Engineer: The target is an SCP2 domain-containing protein: MEELLAQAGDYFRRRFDGVIRIEIDNASSAIWVDGRTEPPVVSMQAPENVSSDFCLWRTSSNTLTRILSPETRRLEGAYIAGRLAISGDMAVMSRLEIGEE

The starting minibinder is: MLEEELKEVLEEFIDEIIENGKIKISKEKRKKAVDRLVKRVKDENDGDEEDIKKAIKKLKKFKDNYVNGKNPEPVKWIKKFLLKEIYKEAKK

Here is the predicted structure of the unmutated complex.
Amino acid sequence: MEELLAQAGDYFRRRFDGVIRIEIDNASSAIWVDGRTEPPVVSMQAPENVSSDFCLWRTSSNTLTRILSPETRRLEGAYIAGRLAISGDMAVMSRLEIGEE
Amino acid sequence: MLEEELKEVLEEFIDEIIENGKIKISKEKRKKAVDRLVKRVKDENDGDEEDIKKAIKKLKKFKDNYVNGKNPEPVKWIKKFLLKEIYKEAKK
């Protein structure tokens, strides 16, 4: 979990005006990414005043590790193949700026 | 065979994006963009045939929505992903 938190902190660098909750298969805790600030705040605790329809990610630990890797851009591939499930406030996804952008 | 199906759905989706956006791109550069996207989808899924089949199915659904004038959030996001590759090739 600590490694994934650190990876997420490096991955989410720019404000995206929303909140993502990342649920990891077989994990007891979720990762929250609060993109209402810059840089986004990554935590295992839910941020304050979160809409009930936040952007929800569901995936495996292995898939998440590959998404968050700085050397690869596996987000879109994981989603279209179904290894990453996204629901809730999906408008967040179009506002993300990942990698060298 | 599976790679050809992936290439075909990406070509169809990209052609609609190019037409609707009136994007200026040569046939050679458009082919390169498609080839890069095919490679990227395959690489991001480690060549796994079941994952690529699922990807083809989802891309077909998004393309059909786009062609029919529907633009739900998943389609908006995936269109943006495809458009980035188109512009990368067009700028060369």

Analyst: All structures and outcomes here are a model's predictions, plausible but unconfirmed by measurement.

Engineer: Is the binder's E44G/L59Q variant a weaker or stronger partner for the target?

Analyst: Weaker, the predictions say. In helix 2, E44 lies against target R73, R74 and G77, and glycine gives up that packing along with its hydrogen bonds. In helix 3, Q59 still meets target I80, but sets a polar amide against a hydrophobic side chain. Either mutation could be responsible.

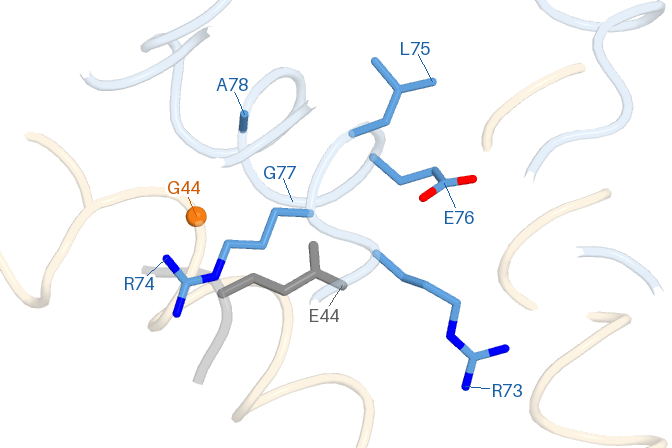
E44G beside target R73, R74 and G77, with the old side chain gray, the new one orange and target residues blue. Here and below, any dashes link polar atoms that lie close in one sampled model; only those that persist from model to model count as bonds in the text.

Engineer: With A55L/P74A, would the binder hold the target more firmly?

Analyst: No, far less firmly in the model. L55 keeps alanine's contact with target I80, while A74, in helix 4, keeps target Y79 but loses M90. Binder V41, D51 and K54 also lose packing, perhaps displaced by the bulkier leucine, though the two mutations' effects cannot be separated.

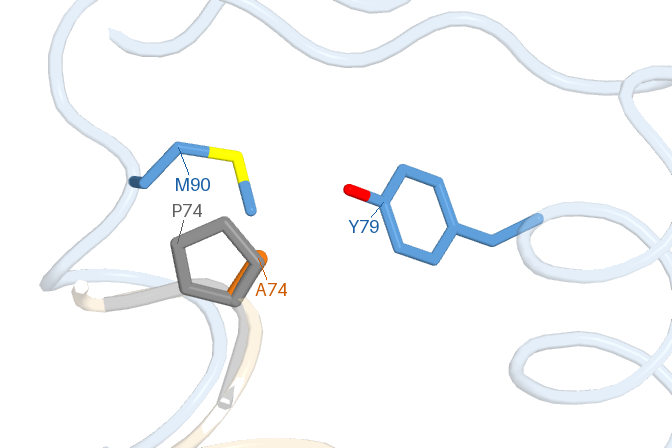
P74A with target Y79 and M90.

Engineer: After R40N/K84R, does binding go down?

Analyst: No, predicted binding stays about level. N40 gives up arginine's salt bridge to target E76 and its hydrogen bond to the target R73 backbone. R84 forms its own bridge to E76, where lysine has no steady contact, so one may offset the other. The starting design remains the incumbent.

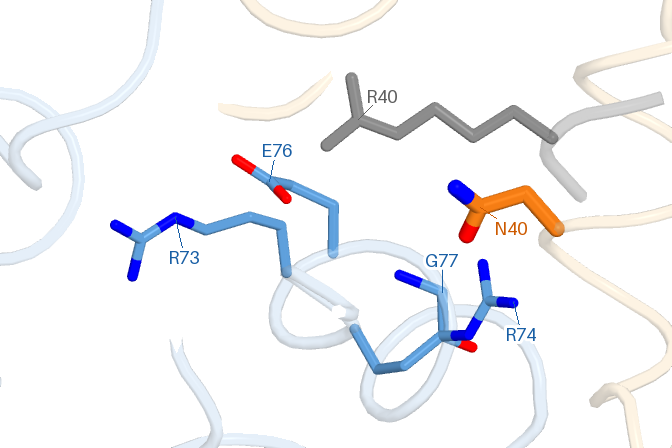
R40N near target R73, R74 and E76.

Engineer: Should I expect F62Y to leave binding intact, or change it?

Analyst: Expect a large change for the worse. The ring still rests on target Y79 and gains a hydrogen bond to it, but binder R40, V41 and E44 each lose an interaction. Accommodating the hydroxyl may shift the binder at helix 2's expense.

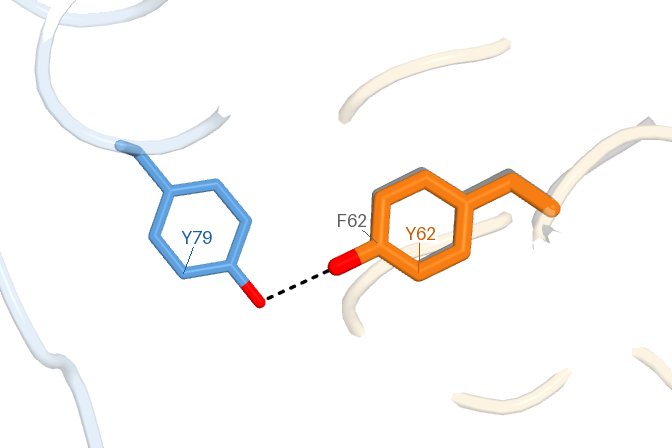
F62Y beside target Y79.

Engineer: Does K84R alone make a weaker or stronger partner?

Analyst: Apparently neither, by prediction. Arginine again reaches from helix 4 to pair with target E76, but it also approaches the positive target R73. Attraction and repulsion may roughly cancel, and the mutation is not kept.

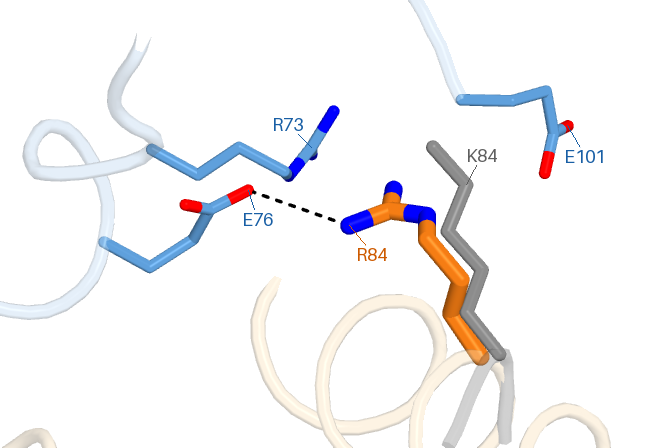
K84R with target R73, E76 and E101.

Engineer: Would W77H give a firmer hold?

Analyst: No, the computed hold is much looser. Tryptophan spans target L75, E76, Y79, I86 and M93, whereas histidine reaches only Y79 and M93. The smaller, more polar ring probably leaves this largely hydrophobic patch underfilled.

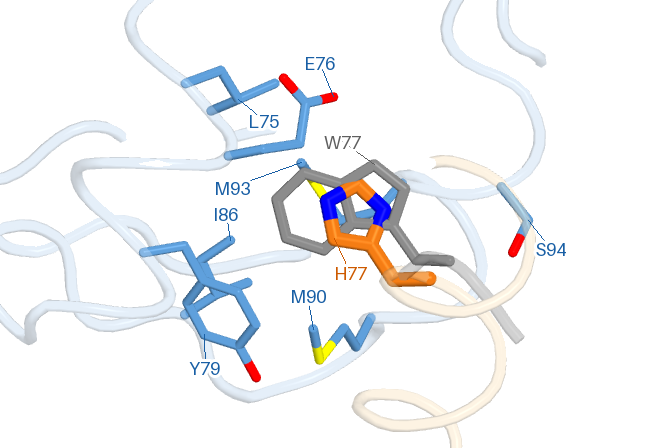
W77H among target L75, E76, Y79, I86 and M93.

Engineer: Does binding drop after E44Q?

Analyst: No, it is predicted to rise sharply. Glutamate puts a negative charge near the negative target E76. Glutamine, neutral and similar in size, hydrogen-bonds to E76 and the target R73 backbone while preserving the packing. Replacing repulsion with a hydrogen bond likely outweighs the loss of binder R40's salt bridge. This variant becomes the incumbent, carrying Q44 forward.

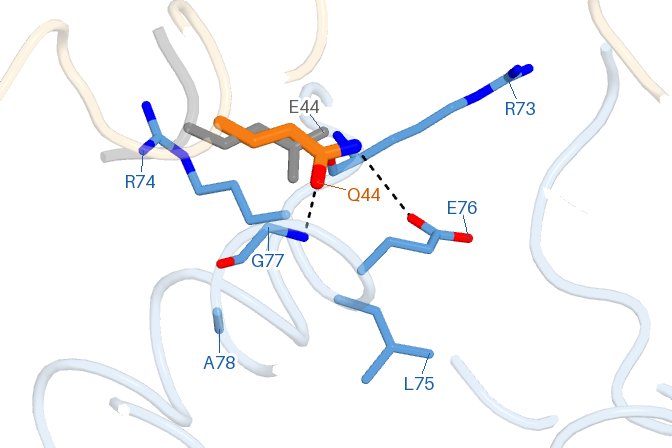
E44Q beside target R73, R74, E76 and G77.

Engineer: Should adding N45A leave binding intact, or change it?

Analyst: Change it for the worse, in the model. Asparagine's side chain hydrogen-bonds to target R83, which alanine can do only through its backbone. Neighbouring Q44 also loses its bonds to the backbone of target R73 and G77, suggesting that N45 helps position it.

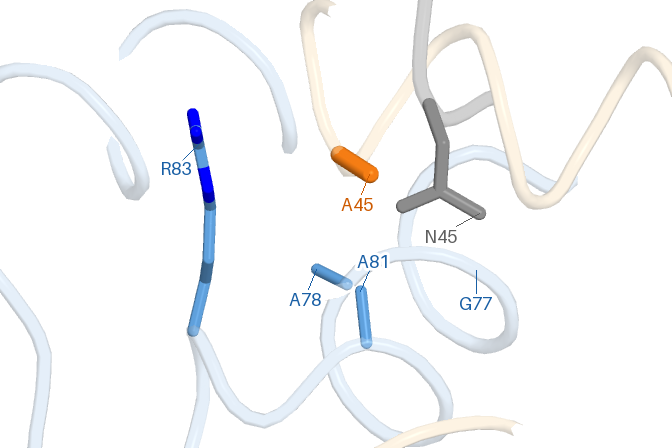
N45A near target G77, A81 and R83.

Engineer: Is the E73D variant a weaker or stronger partner?

Analyst: Neither, as modelled. The shorter acid retains glutamate's contacts with target M90 and A91. It adds a hydrogen bond to the A91 backbone without evident benefit, so the incumbent keeps E73.

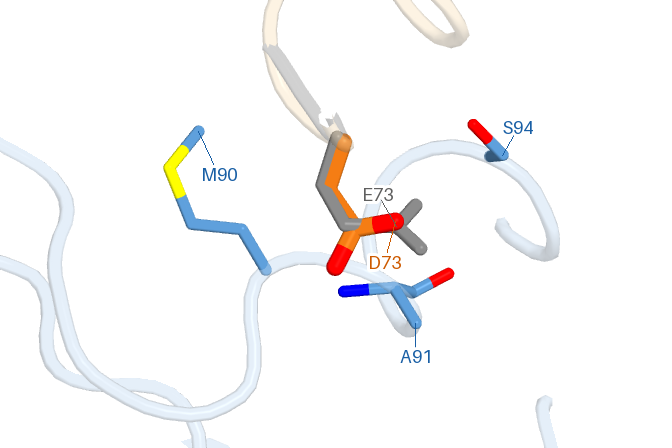
E73D with target M90, A91 and S94.

Engineer: Would the binder grip more firmly with P74F?

Analyst: No, its predicted grip is far weaker. Proline touches target Y79 and M90, while phenylalanine, despite its size, touches only M90. Proline's compact, rigid ring may fit between them or help shape helix 4.

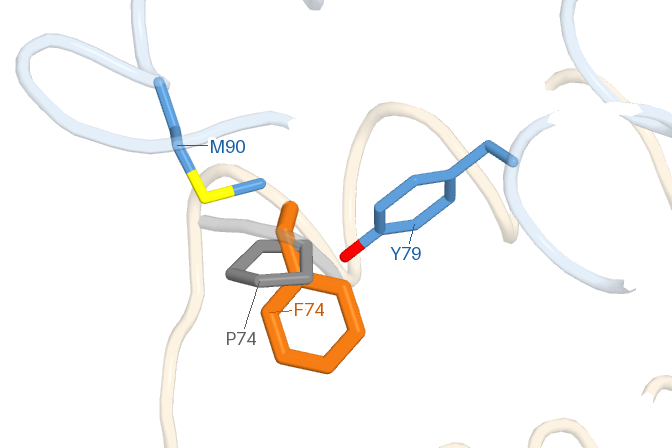
P74F beside target Y79 and M90.

Engineer: After E73V, does binding fall?

Analyst: Yes, computed binding falls. Valine stays against target M90 but loses A91. Since aspartate is tolerated, the position seems to prefer an acidic or polar side chain to a branched hydrophobic one.

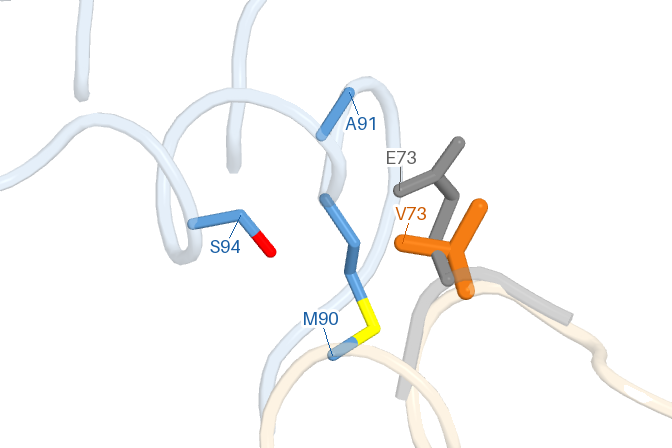
E73V near target M90, A91 and S94.

Engineer: Should I expect D46H/F81Y to preserve binding, or alter it?

Analyst: Expect it to be much worse. In a binder loop, D46 forms salt bridges with target R66 and R74; histidine manages only a hydrogen bond and packing with R66. Y81 lies against target E76 as phenylalanine does, and binder V41 loses target I80. The missing charge is a plausible cause, but the added hydroxyl may contribute.

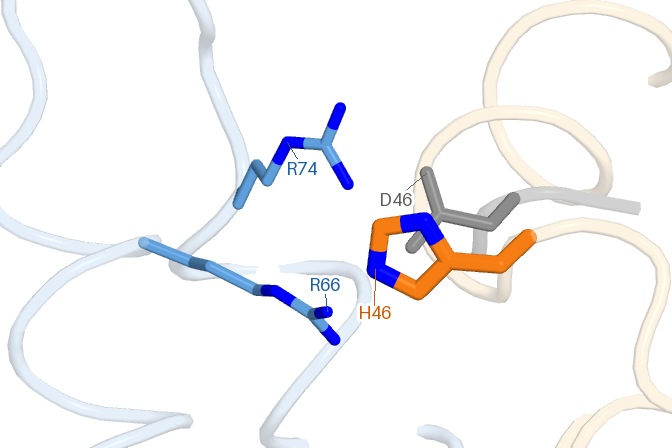
D46H with target R66 and R74.

Engineer: Does L59D/K88R make a weaker or stronger partner?

Analyst: Far weaker, by prediction. The model cannot place this variant reliably, so its contacts are unknown. In the incumbent, L59 sits against target I80 and K88 has no lasting contact. Burying an acid beside isoleucine would probably be costly, though neither mutation appears alone.

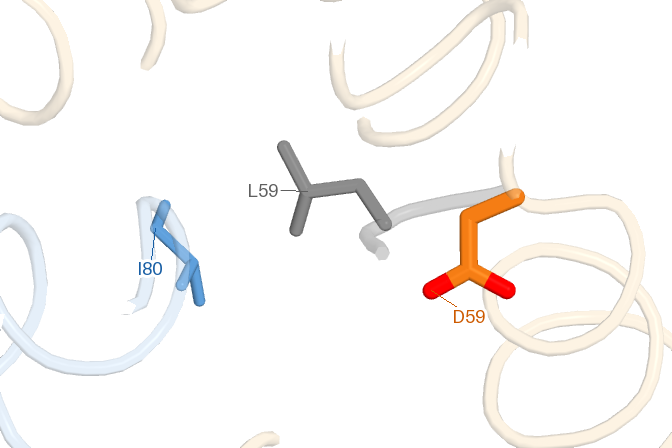
L59D near target I80, with the variant laid onto the incumbent's pose.

Engineer: With K76E, would the binder hold on more firmly?

Analyst: No, much less firmly, as computed. Lysine and glutamate both merely graze target S94, so the contacts do not explain the cost of this charge reversal in helix 4.

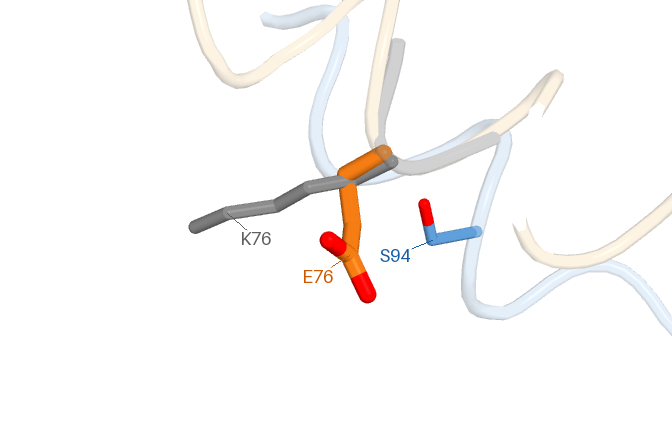
K76E near target S94.

Engineer: Does binding go down with D51I/I78F?

Analyst: Yes, steeply in the predictions. In helix 3, I51 loses aspartate's salt bridge to target R83 and only brushes A81. In helix 4, F78 keeps target I80 but loses Y79. Surrounding packing rearranges too, and either mutation could account for the drop.

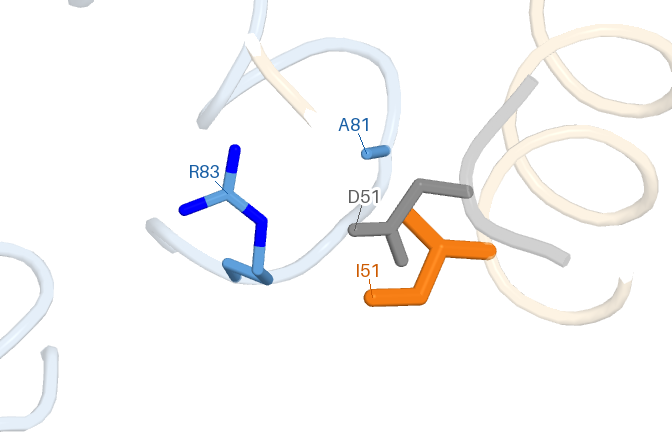
D51I beside target A81 and R83.

Engineer: Should R40E/K58V leave binding intact, or change it?

Analyst: Change it for the better, the model suggests. In the incumbent, R40 only brings a like charge near target R73; glutamate removes that while making little contact. V58 gives up lysine's hydrogen bond to the target Y79 backbone but stays on I80, a suitable hydrophobic partner. Binder Q44 switches a hydrogen bond from the backbone of target R73 to that of E76. Either mutation may supply the gain, and both are kept.

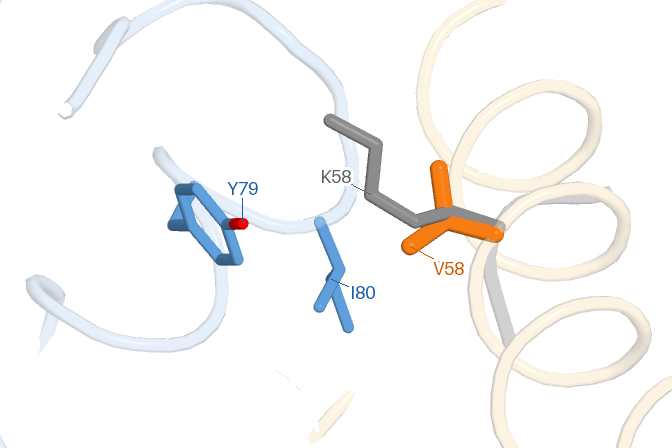
K58V with target Y79 and I80.

Engineer: Which design is best overall?

Analyst: R40E/E44Q/K58V, predicted to bind far better than the start: MLEEELKEVLEEFIDEIIENGKIKISKEKRKKAVDRLVKEVKDQNDGDEEDIKKAIKVLKKFKDNYVNGKNPEPVKWIKKFLLKEIYKEAKK

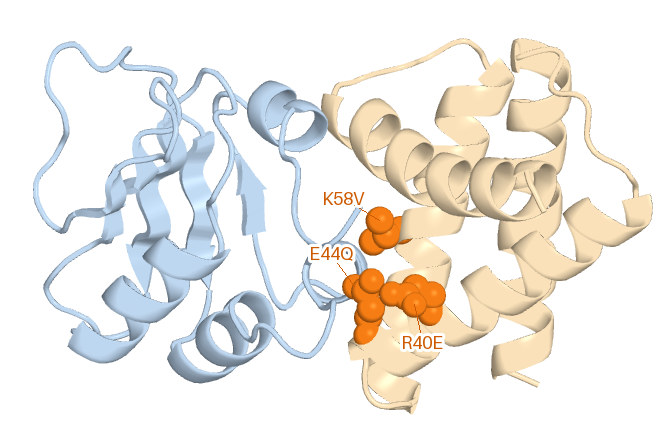
The final complex, target pale blue and binder pale orange, with the R40E, E44Q and K58V side chains as orange spheres.

Engineer: What does this target want from a binder?

Analyst: The predictions favor close hydrophobic packing around target Y79 and I80, from binder V41, A55, V58, L59, F62 and I78. They also favor a large aromatic at binder 77, reaching target L75, I86 and M93, with proline at 74 and an acid at 73 beside target M90.

Among polar contacts, the clearest gain is a neutral amide at binder 44, facing target E76. The model also favors keeping binder N45 and K76, and probably the acids D46 and D51, which pair with target R66, R74 and R83. E40 and V58 are supported only as a pair.

On the binder, the predictions argue against an acid at 44 or 76, a hydroxyl on the ring at 62, valine at 73, a bulky ring at 74 and a small polar one at 77. Polar side chains at 59 look risky too, though that evidence comes only from paired mutations.